# Editing a nanobody against a MerR family regulator

The target was a MerR family transcriptional regulator from Paracoccaceae, possibly just one domain of it: MTLLTRTQLCEALRVETTRIDVWISAGWIRPVVAEGDPGPRFSPADTARAAFLLSLERDMALDAETVETMLSLVDQIHGLRHELRRLGQAIEAQPEHVRREIAARVSGRPGG

The starting binder was a 112-residue nanobody: EVQLVESGGGLVQAGGSLRLSCVASGITIGNHIMAWYRQPPGNERDWVATIVGGTTVYADSVKGRFTVSRDNAKNTLYLQMNSLEPEDTATYYCWDYLGDIWGQGTLVTVSS

In silico complex, binder last:
């Protein structure tokens, strides 16, 4: 688990802390507040999201409405992937014959 | 099955160069948001760089020495590491943001 501090993220992105604070205030990035830490911590996903936000705002000069739409799509993708991962874990927990039956159905082979 | 496989690690003298490769299978990486991370021996996994489309954001500690590129024809992400220092010794991982997929890593050892 790799978490960056606010200062580390600002230094890496070459942005002022005010930009990071605006993103947090807008709900565009939602860092964790760990027990015993004085400030926000940024996961790998938060770091990638911040780099993405910087590209959208600085390099593409997109307005806030467009940025919010793109972030909503990213959140929907993560949500769908989360549900697929949970389903996969449930399938992995099944006996081998059940897993083979499911695999056959997904491939289009008649179940036997 | 979606996989990321890193290669190109090894032993190198300080001041030397290495190029790491991350070959993707089961997905087309195209313009995916992807990142490089590294884990020094006995330490937490640290962020190195994130590529968003044609733009890359680098950690301050590697800026100017490391370059990320990708070759979509080979479905491969690269990390060119120049002017290597002993502090760069780590296992290097590539990561696909939206898929939350990690490679198994490739070890880089920089000797003084």
């Amino acid at each position: 688990m790799t978490l960056l501090t606010r200062t580390q993220l600002c230094e890496a992105l070459r942005v002022e802390t005010t930009r990071i604070d605006v993103w947090i205030s807008a709900g565009w990035i939602r860092p964790v507040v760990a027990e015993g830490d004085p400030g926000p911590r940024f996961s790998p996903a938060d770091t990638a999201r911040a780099a993405f936000l910087l590209s959208l705002e600085r390099d593409m000069a997109l307005d806030a409405e467009t940025v919010e739409t793109m972030l909503s799509l990213v959140d929907q993708i993560h949500g769908l992937r989360h549900e697929l991962r949970r389903l996969g874990q449930a399938i992995e927990a099944q006996p081998e014959h059940v897993r083979r039956e499911i695999a056959a159905r997904v491939s289009g082979r008649p179940g036997g | 099955e979606v996989q990321l496989v890193e290669s190109g690690g090894g032993l190198v003298q300080a001041g030397g160069s290495l190029r790491l490769s991350c070959v993707a299978s089961g997905i087309t990486i195209g313009n995916h948001i992807m990142a490089w991370y590294r884990q020094p021996p006995g330490n937490e996994r640290d962020w190195v760089a994130t590529i968003v489309g044609g733009t890359t954001v680098y950690a301050d500690s590697v800026k100017g020495r490391f370059t990320v590129s990708r070759d979509n024809a080979k479905n491969t992400l690269y990390l060119q590491m120049n002017s290597l220092e002993p502090e760069d010794t780590a296992t290097y991982y590539c990561w696909d943001y939206l898929g939350d997929i990690w490679g198994q890593g490739t070890l880089v050892t920089v000797s003084s």

The site was mostly helical. The nanobody's CDR1 and CDR2 lay against the target's stretch from A48 to S55, its framework met the region around A12 and P44, and its CDR3 reached from P44 to V74, I77, H78, R81 and R85. Residues are numbered sequentially along each chain, not by an antibody convention. All structures and binding outcomes here come from computation, not experiment.

## Mutant 1: position 52

The first edit was V to I at position 52, where the CDR2 valine packed against the target's A51, F52 and S55. It was predicted to weaken binding, and no reliable pose emerged. Isoleucine adds just one carbon, so the space may have been snug already.

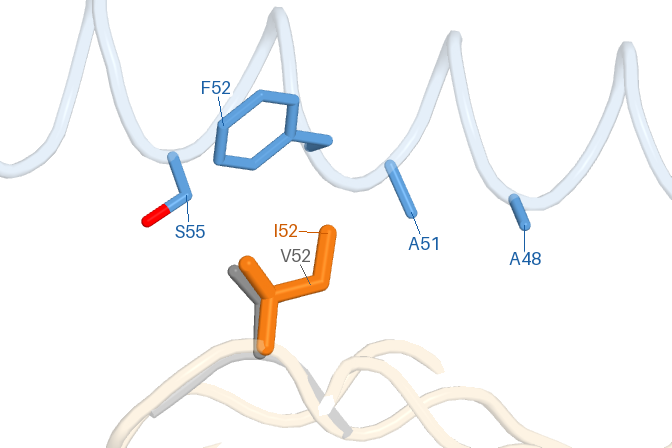
V to I at position 52, overlaid on the earlier pose near target A51, F52 and S55, with the old side chain gray, the new one orange and target residues blue. These views use one predicted model apiece and draw its polar contacts as dashes; the text counts only contacts that most of the models share.

## Mutant 2: positions 52 and 99

The same valine changed from V to L at position 52, alongside G to Y at position 99, a CDR3 glycine that grazed the target's R81 and R85. The mutant ranked worse and could not be placed with confidence. Both edits added bulk, and either could have been responsible.

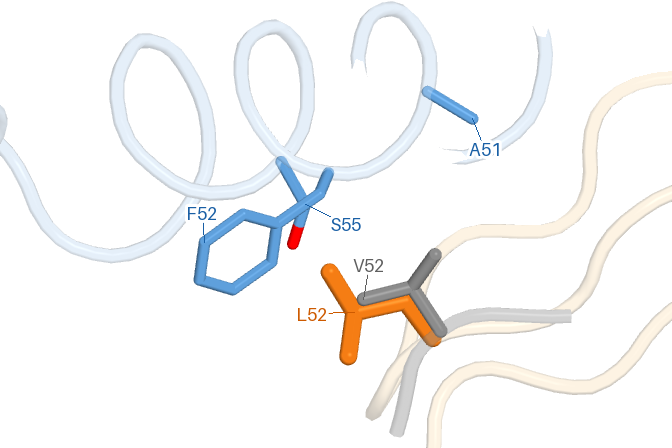
V to L at position 52, near target A51, F52 and S55.

## Mutant 3: position 59

A to S at position 59 added a hydroxyl to a CDR2 residue that only brushed the target's A12. Predicted binding was essentially unchanged, and the alanine stayed. The serine made no lasting contact, suggesting that its hydroxyl found no partner on the target.

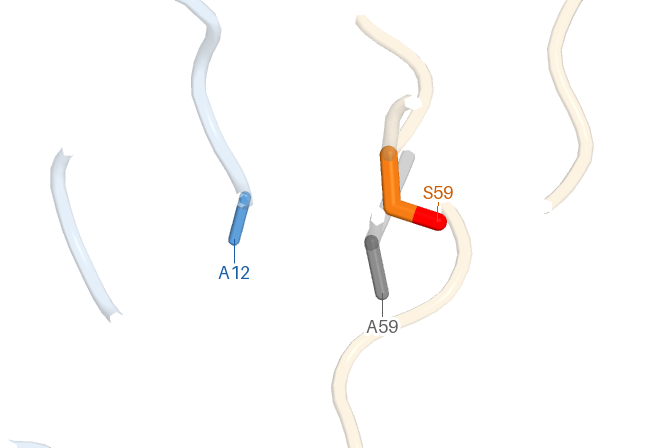
A to S at position 59, near target A12.

## Mutant 4: position 97

Y to F at position 97 removed the hydroxyl from a CDR3 tyrosine resting on the target's A48, R49, V74 and H78. The modelled interaction got weaker, with no dependable pose. An aromatic ring alone was apparently insufficient, although the tyrosine's contacts included no hydrogen bond to the target that would explain why.

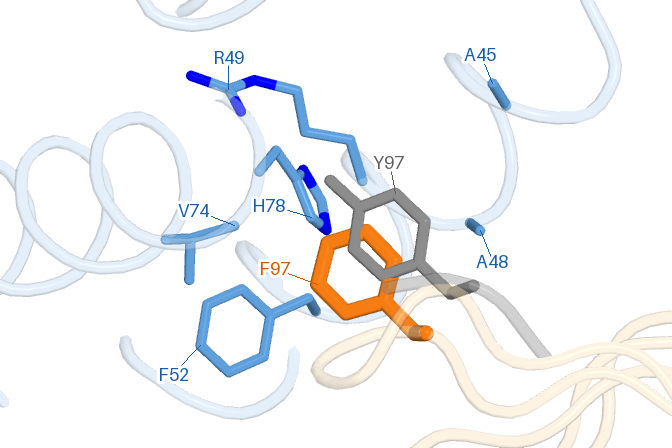
Y to F at position 97, near target A48, R49, V74 and H78.

## Mutant 5: positions 58 and 97

Y to G at position 58, in CDR2, was paired with Y to L at position 97. The first tyrosine skimmed the target's A12, while the second lay on A48, R49, V74 and H78. This was a poorer predicted binder, and its placement was uncertain. Lost ring packing or a more flexible CDR2 could each account for that.

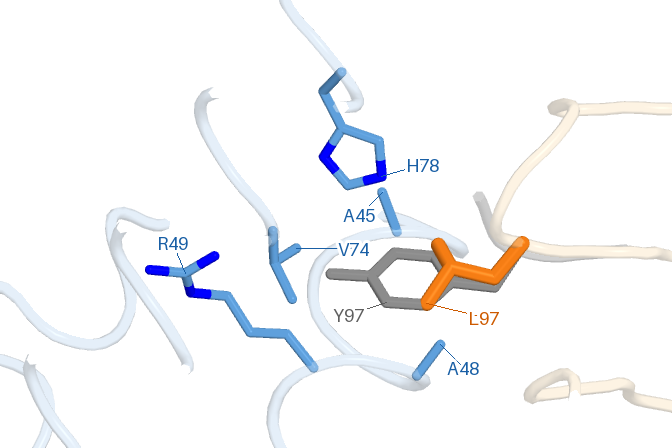
Y to L at position 97, overlaid on the earlier pose near target A48, R49, V74 and H78.

## Mutant 6: positions 57 and 58

V to K at position 57 came with Y to D at position 58. The valine sat against the target's L13 and A51, and the tyrosine hardly reached A12. The pair was expected to reduce affinity and gave no trustworthy pose. Lysine's charge may have suited that nonpolar patch poorly, but the edits were not separated here.

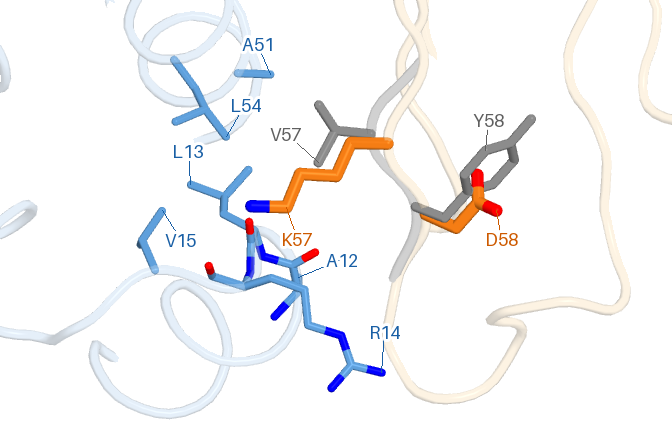
V to K at position 57 and Y to D at position 58, overlaid on the earlier pose near target A12, L13, R14 and A51.

## Mutant 7: positions 32 and 99

This mutant combined H to S at position 32, in CDR1, with G to D at position 99. The histidine had no stable target contact, and the glycine lay at the fringe of the target's R81 and R85. Together the edits were predicted to strengthen binding, and both entered the running best.

S32 also stayed clear of the target, but D99 packed against R81, formed a salt bridge with it and made a backbone hydrogen bond to R85. Elsewhere, the binder's I33 gained contact with target A48, W47 with L4, and K63 hydrogen-bonded to the backbone of E11. Pairing an acid with arginine is a plausible reason for the gain, though neither edit was tested alone.

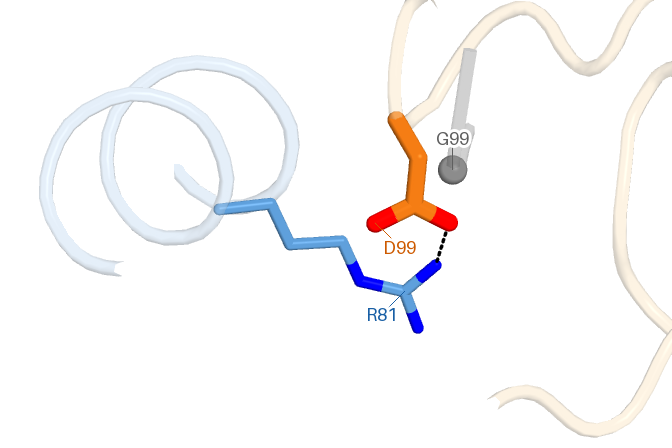
G to D at position 99, near target R81.

## Mutant 8: position 98

L to M at position 98 replaced a CDR3 leucine that, in the new running best, leaned on the target's I77. The mutant ranked far worse, without a convincing pose. Methionine is also nonpolar but is unbranched and more flexible, so the leucine's shape probably mattered.

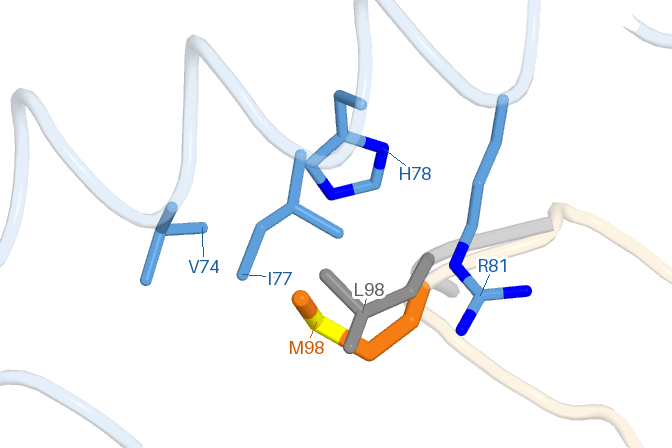
L to M at position 98, near target V74, I77, H78 and R81.

## Mutant 9: position 101

I to D at position 101 put an acid in place of a CDR3 isoleucine packed against the target's R85. Predicted binding weakened sharply, and no pose was reliable. A nearby arginine did not guarantee a useful salt bridge. The isoleucine may have supported the loop, or a third consecutive aspartate after D99 and D100 may have concentrated too much charge.

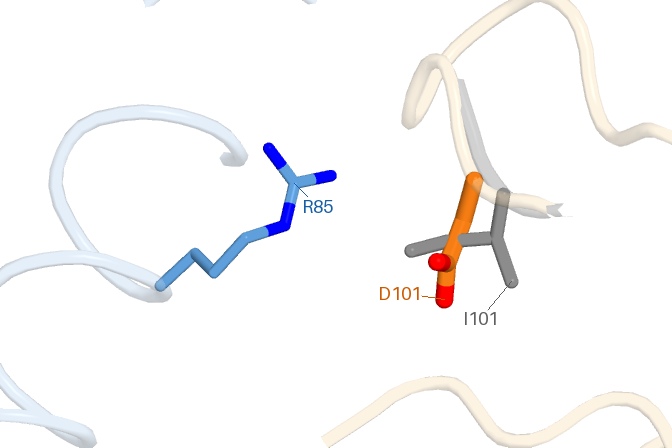
I to D at position 101, near target R85.

## Mutant 10: positions 58 and 97

Y to H at position 58 accompanied Y to V at position 97. The former tyrosine still just grazed the target's A12, and the latter now rested on A45 and A48. The result was a much poorer predicted binder with an unresolved pose. Valine probably could not fill the ring's place, though the histidine may have contributed.

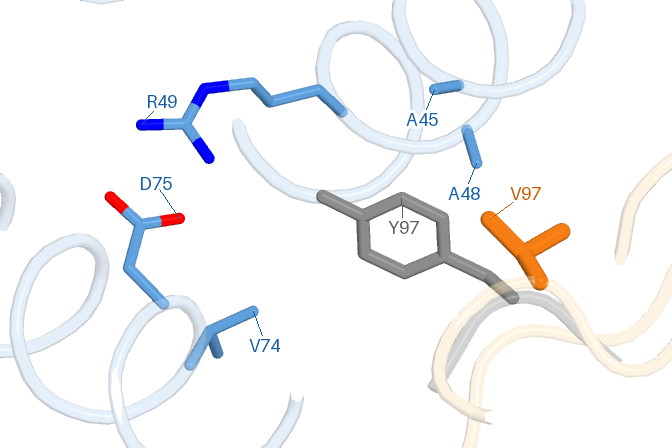
Y to V at position 97, overlaid on the earlier pose near target A45, A48, R49 and V74.

## Mutant 11: position 58

Y to D at position 58 was now made alone, again replacing the tyrosine that skimmed the target's A12. It was expected to enhance affinity and joined the running best. The aspartate touched A12 just as faintly, and the binder's K63 lost its hydrogen bond to target E11, so the contacts did not explain the gain. In hindsight, K57 became the likelier problem in mutant 6, although that mutant had a different background.

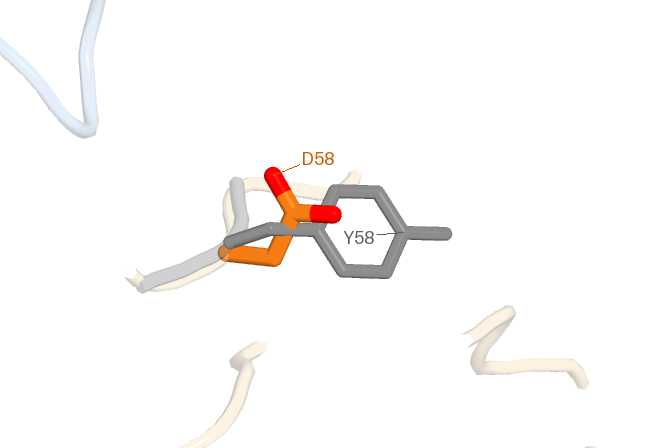
Y to D at position 58, with no target residue close enough to be drawn.

## Mutant 12: position 52

V to P at position 52 changed the valine that now contacted the target's A51 and F52. The modelled interaction got much weaker, and the binder had no confident placement. Proline restricts the backbone and lacks an amide hydrogen, so it may have distorted CDR2 as well as altering the fit.

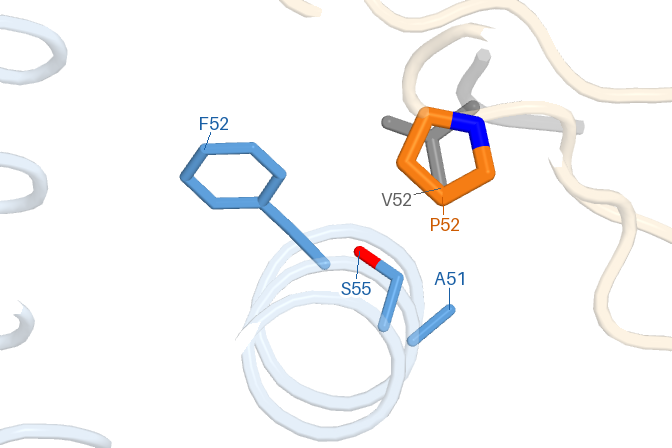
V to P at position 52, near target A51, F52 and S55.

## Mutant 13: position 98

L to W at position 98 swapped the leucine on the target's I77 for the largest side chain. This was predicted to weaken binding greatly, and it left the pose in doubt. The indole was probably too bulky for a spot that leucine fitted.

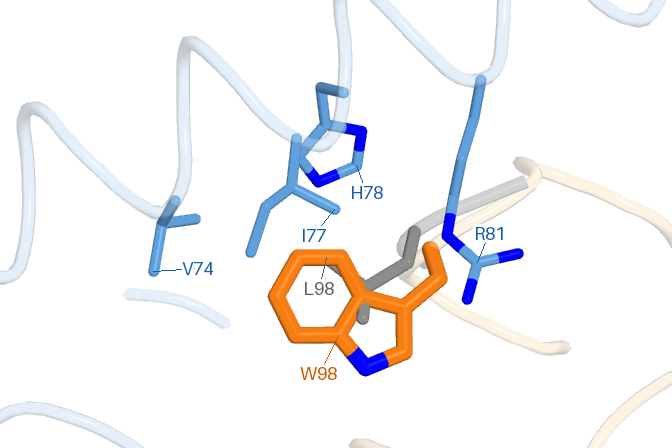
L to W at position 98, near target V74, I77, H78 and R81.

## Mutant 14: position 98

L to F at position 98 offered the target's I77 a smaller aromatic ring in place of the leucine. It too ranked far worse and yielded no dependable pose. A flat ring, however hydrophobic, seemingly could not reproduce leucine's branched surface.

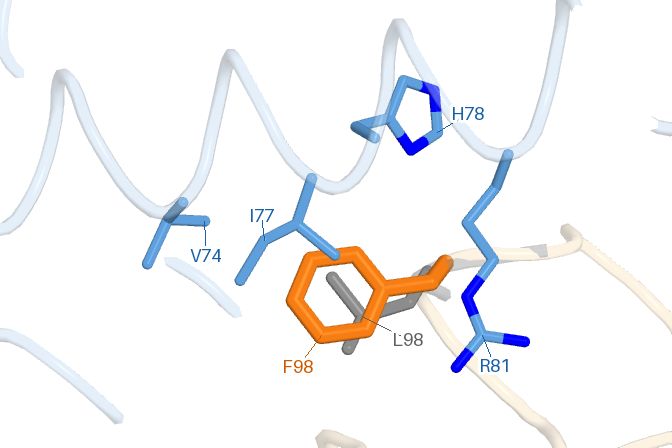
L to F at position 98, near target V74, I77, H78 and R81.

## Mutant 15: position 97

Y to W at position 97 enlarged the ring lying against the target's A45, A48 and H78. A large drop in affinity was predicted, with no credible pose. Since phenylalanine had also ranked worse, this spot appeared to need tyrosine's particular combination of size and hydroxyl.

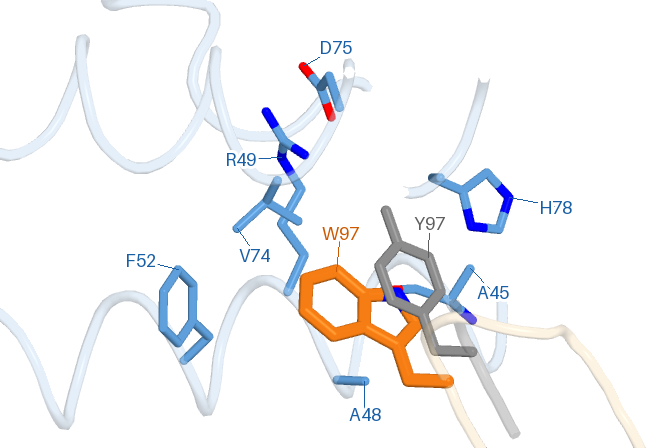
Y to W at position 97, near target A45, A48, R49 and H78.

## Mutant 16: position 98

L to S at position 98 put a small polar residue where leucine met the target's I77. The mutant was a far poorer predicted binder and could not be positioned reliably. Serine presumably gave up the nonpolar packing. With the methionine and aromatic results, this suggested a need for both hydrophobicity and a specific shape.

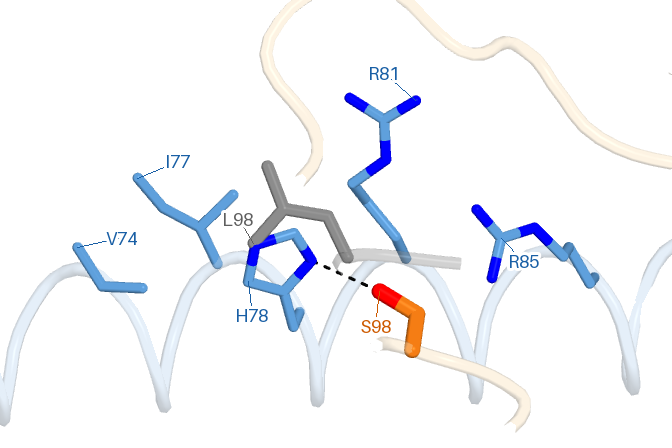
L to S at position 98, near target V74, I77, H78 and R81.

## Mutant 17: position 53

G to L at position 53 added a side chain to a CDR2 glycine that had no persistent target contact. The modelled interaction got stronger, and the edit was kept. L53 packed against the target's F52, and the binder's T55 gained a hydrogen bond to target S55. The leucine probably covered more of the aromatic ring while leaving the binder's V52 in place.

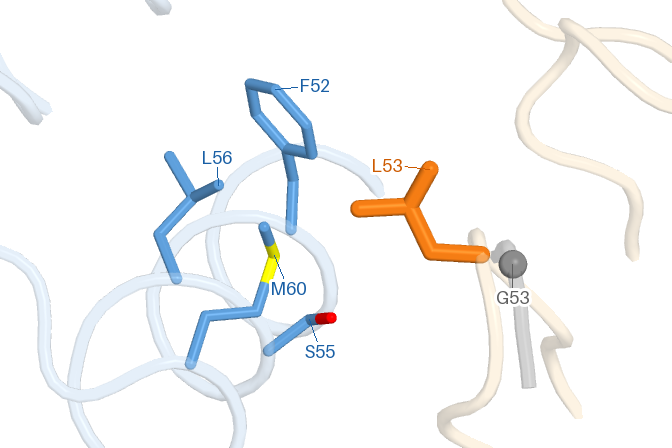
G to L at position 53, near target F52, S55, L56 and M60.

## What this target wants

Mutant 17 was the best design overall, carrying S32, L53, D58 and D99. It ranked far better than the start and had a confidently predicted interface.

Final sequence: EVQLVESGGGLVQAGGSLRLSCVASGITIGNSIMAWYRQPPGNERDWVATIVLGTTVDADSVKGRFTVSRDNAKNTLYLQMNSLEPEDTATYYCWDYLDDIWGQGTLVTVSS

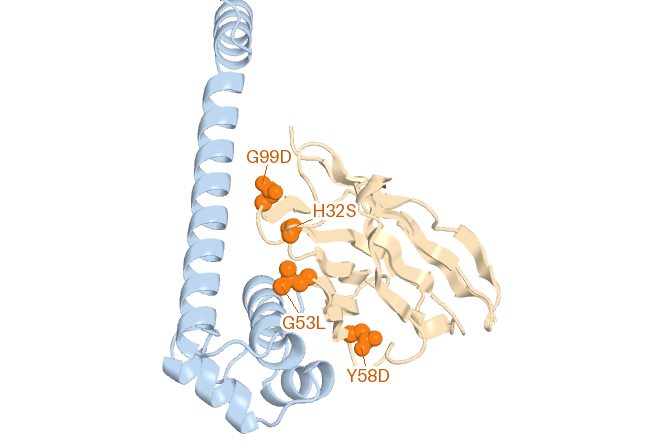
The final complex, with the target pale blue, the binder pale orange and the side chains that differ from the start as orange spheres.

The predictions favored well-fitted nonpolar side chains around the target's A51 and F52. That meant valine at binder position 52, with leucine added at 53 and I33 alongside. Valine at 57, against target L13, also appeared worth keeping.

In CDR3, they favored tyrosine at 97 against the target's A45, A48 and H78, leucine at 98 against I77, and isoleucine over aspartate at 101. Aspartate at 99 complemented target R81, though it was only tested together with S32. Aspartate was also preferred to tyrosine at 58, for no evident reason. The binder's Y37, W47 and W95 packed around target P44, T47 and A48 but were never varied.

The predictions argued against replacing the binder's V52, Y97 or L98, even with close chemical relatives, and against assuming that any acid near an arginine would help. Every retained edit fell at a position that had previously made little or no contact with the target.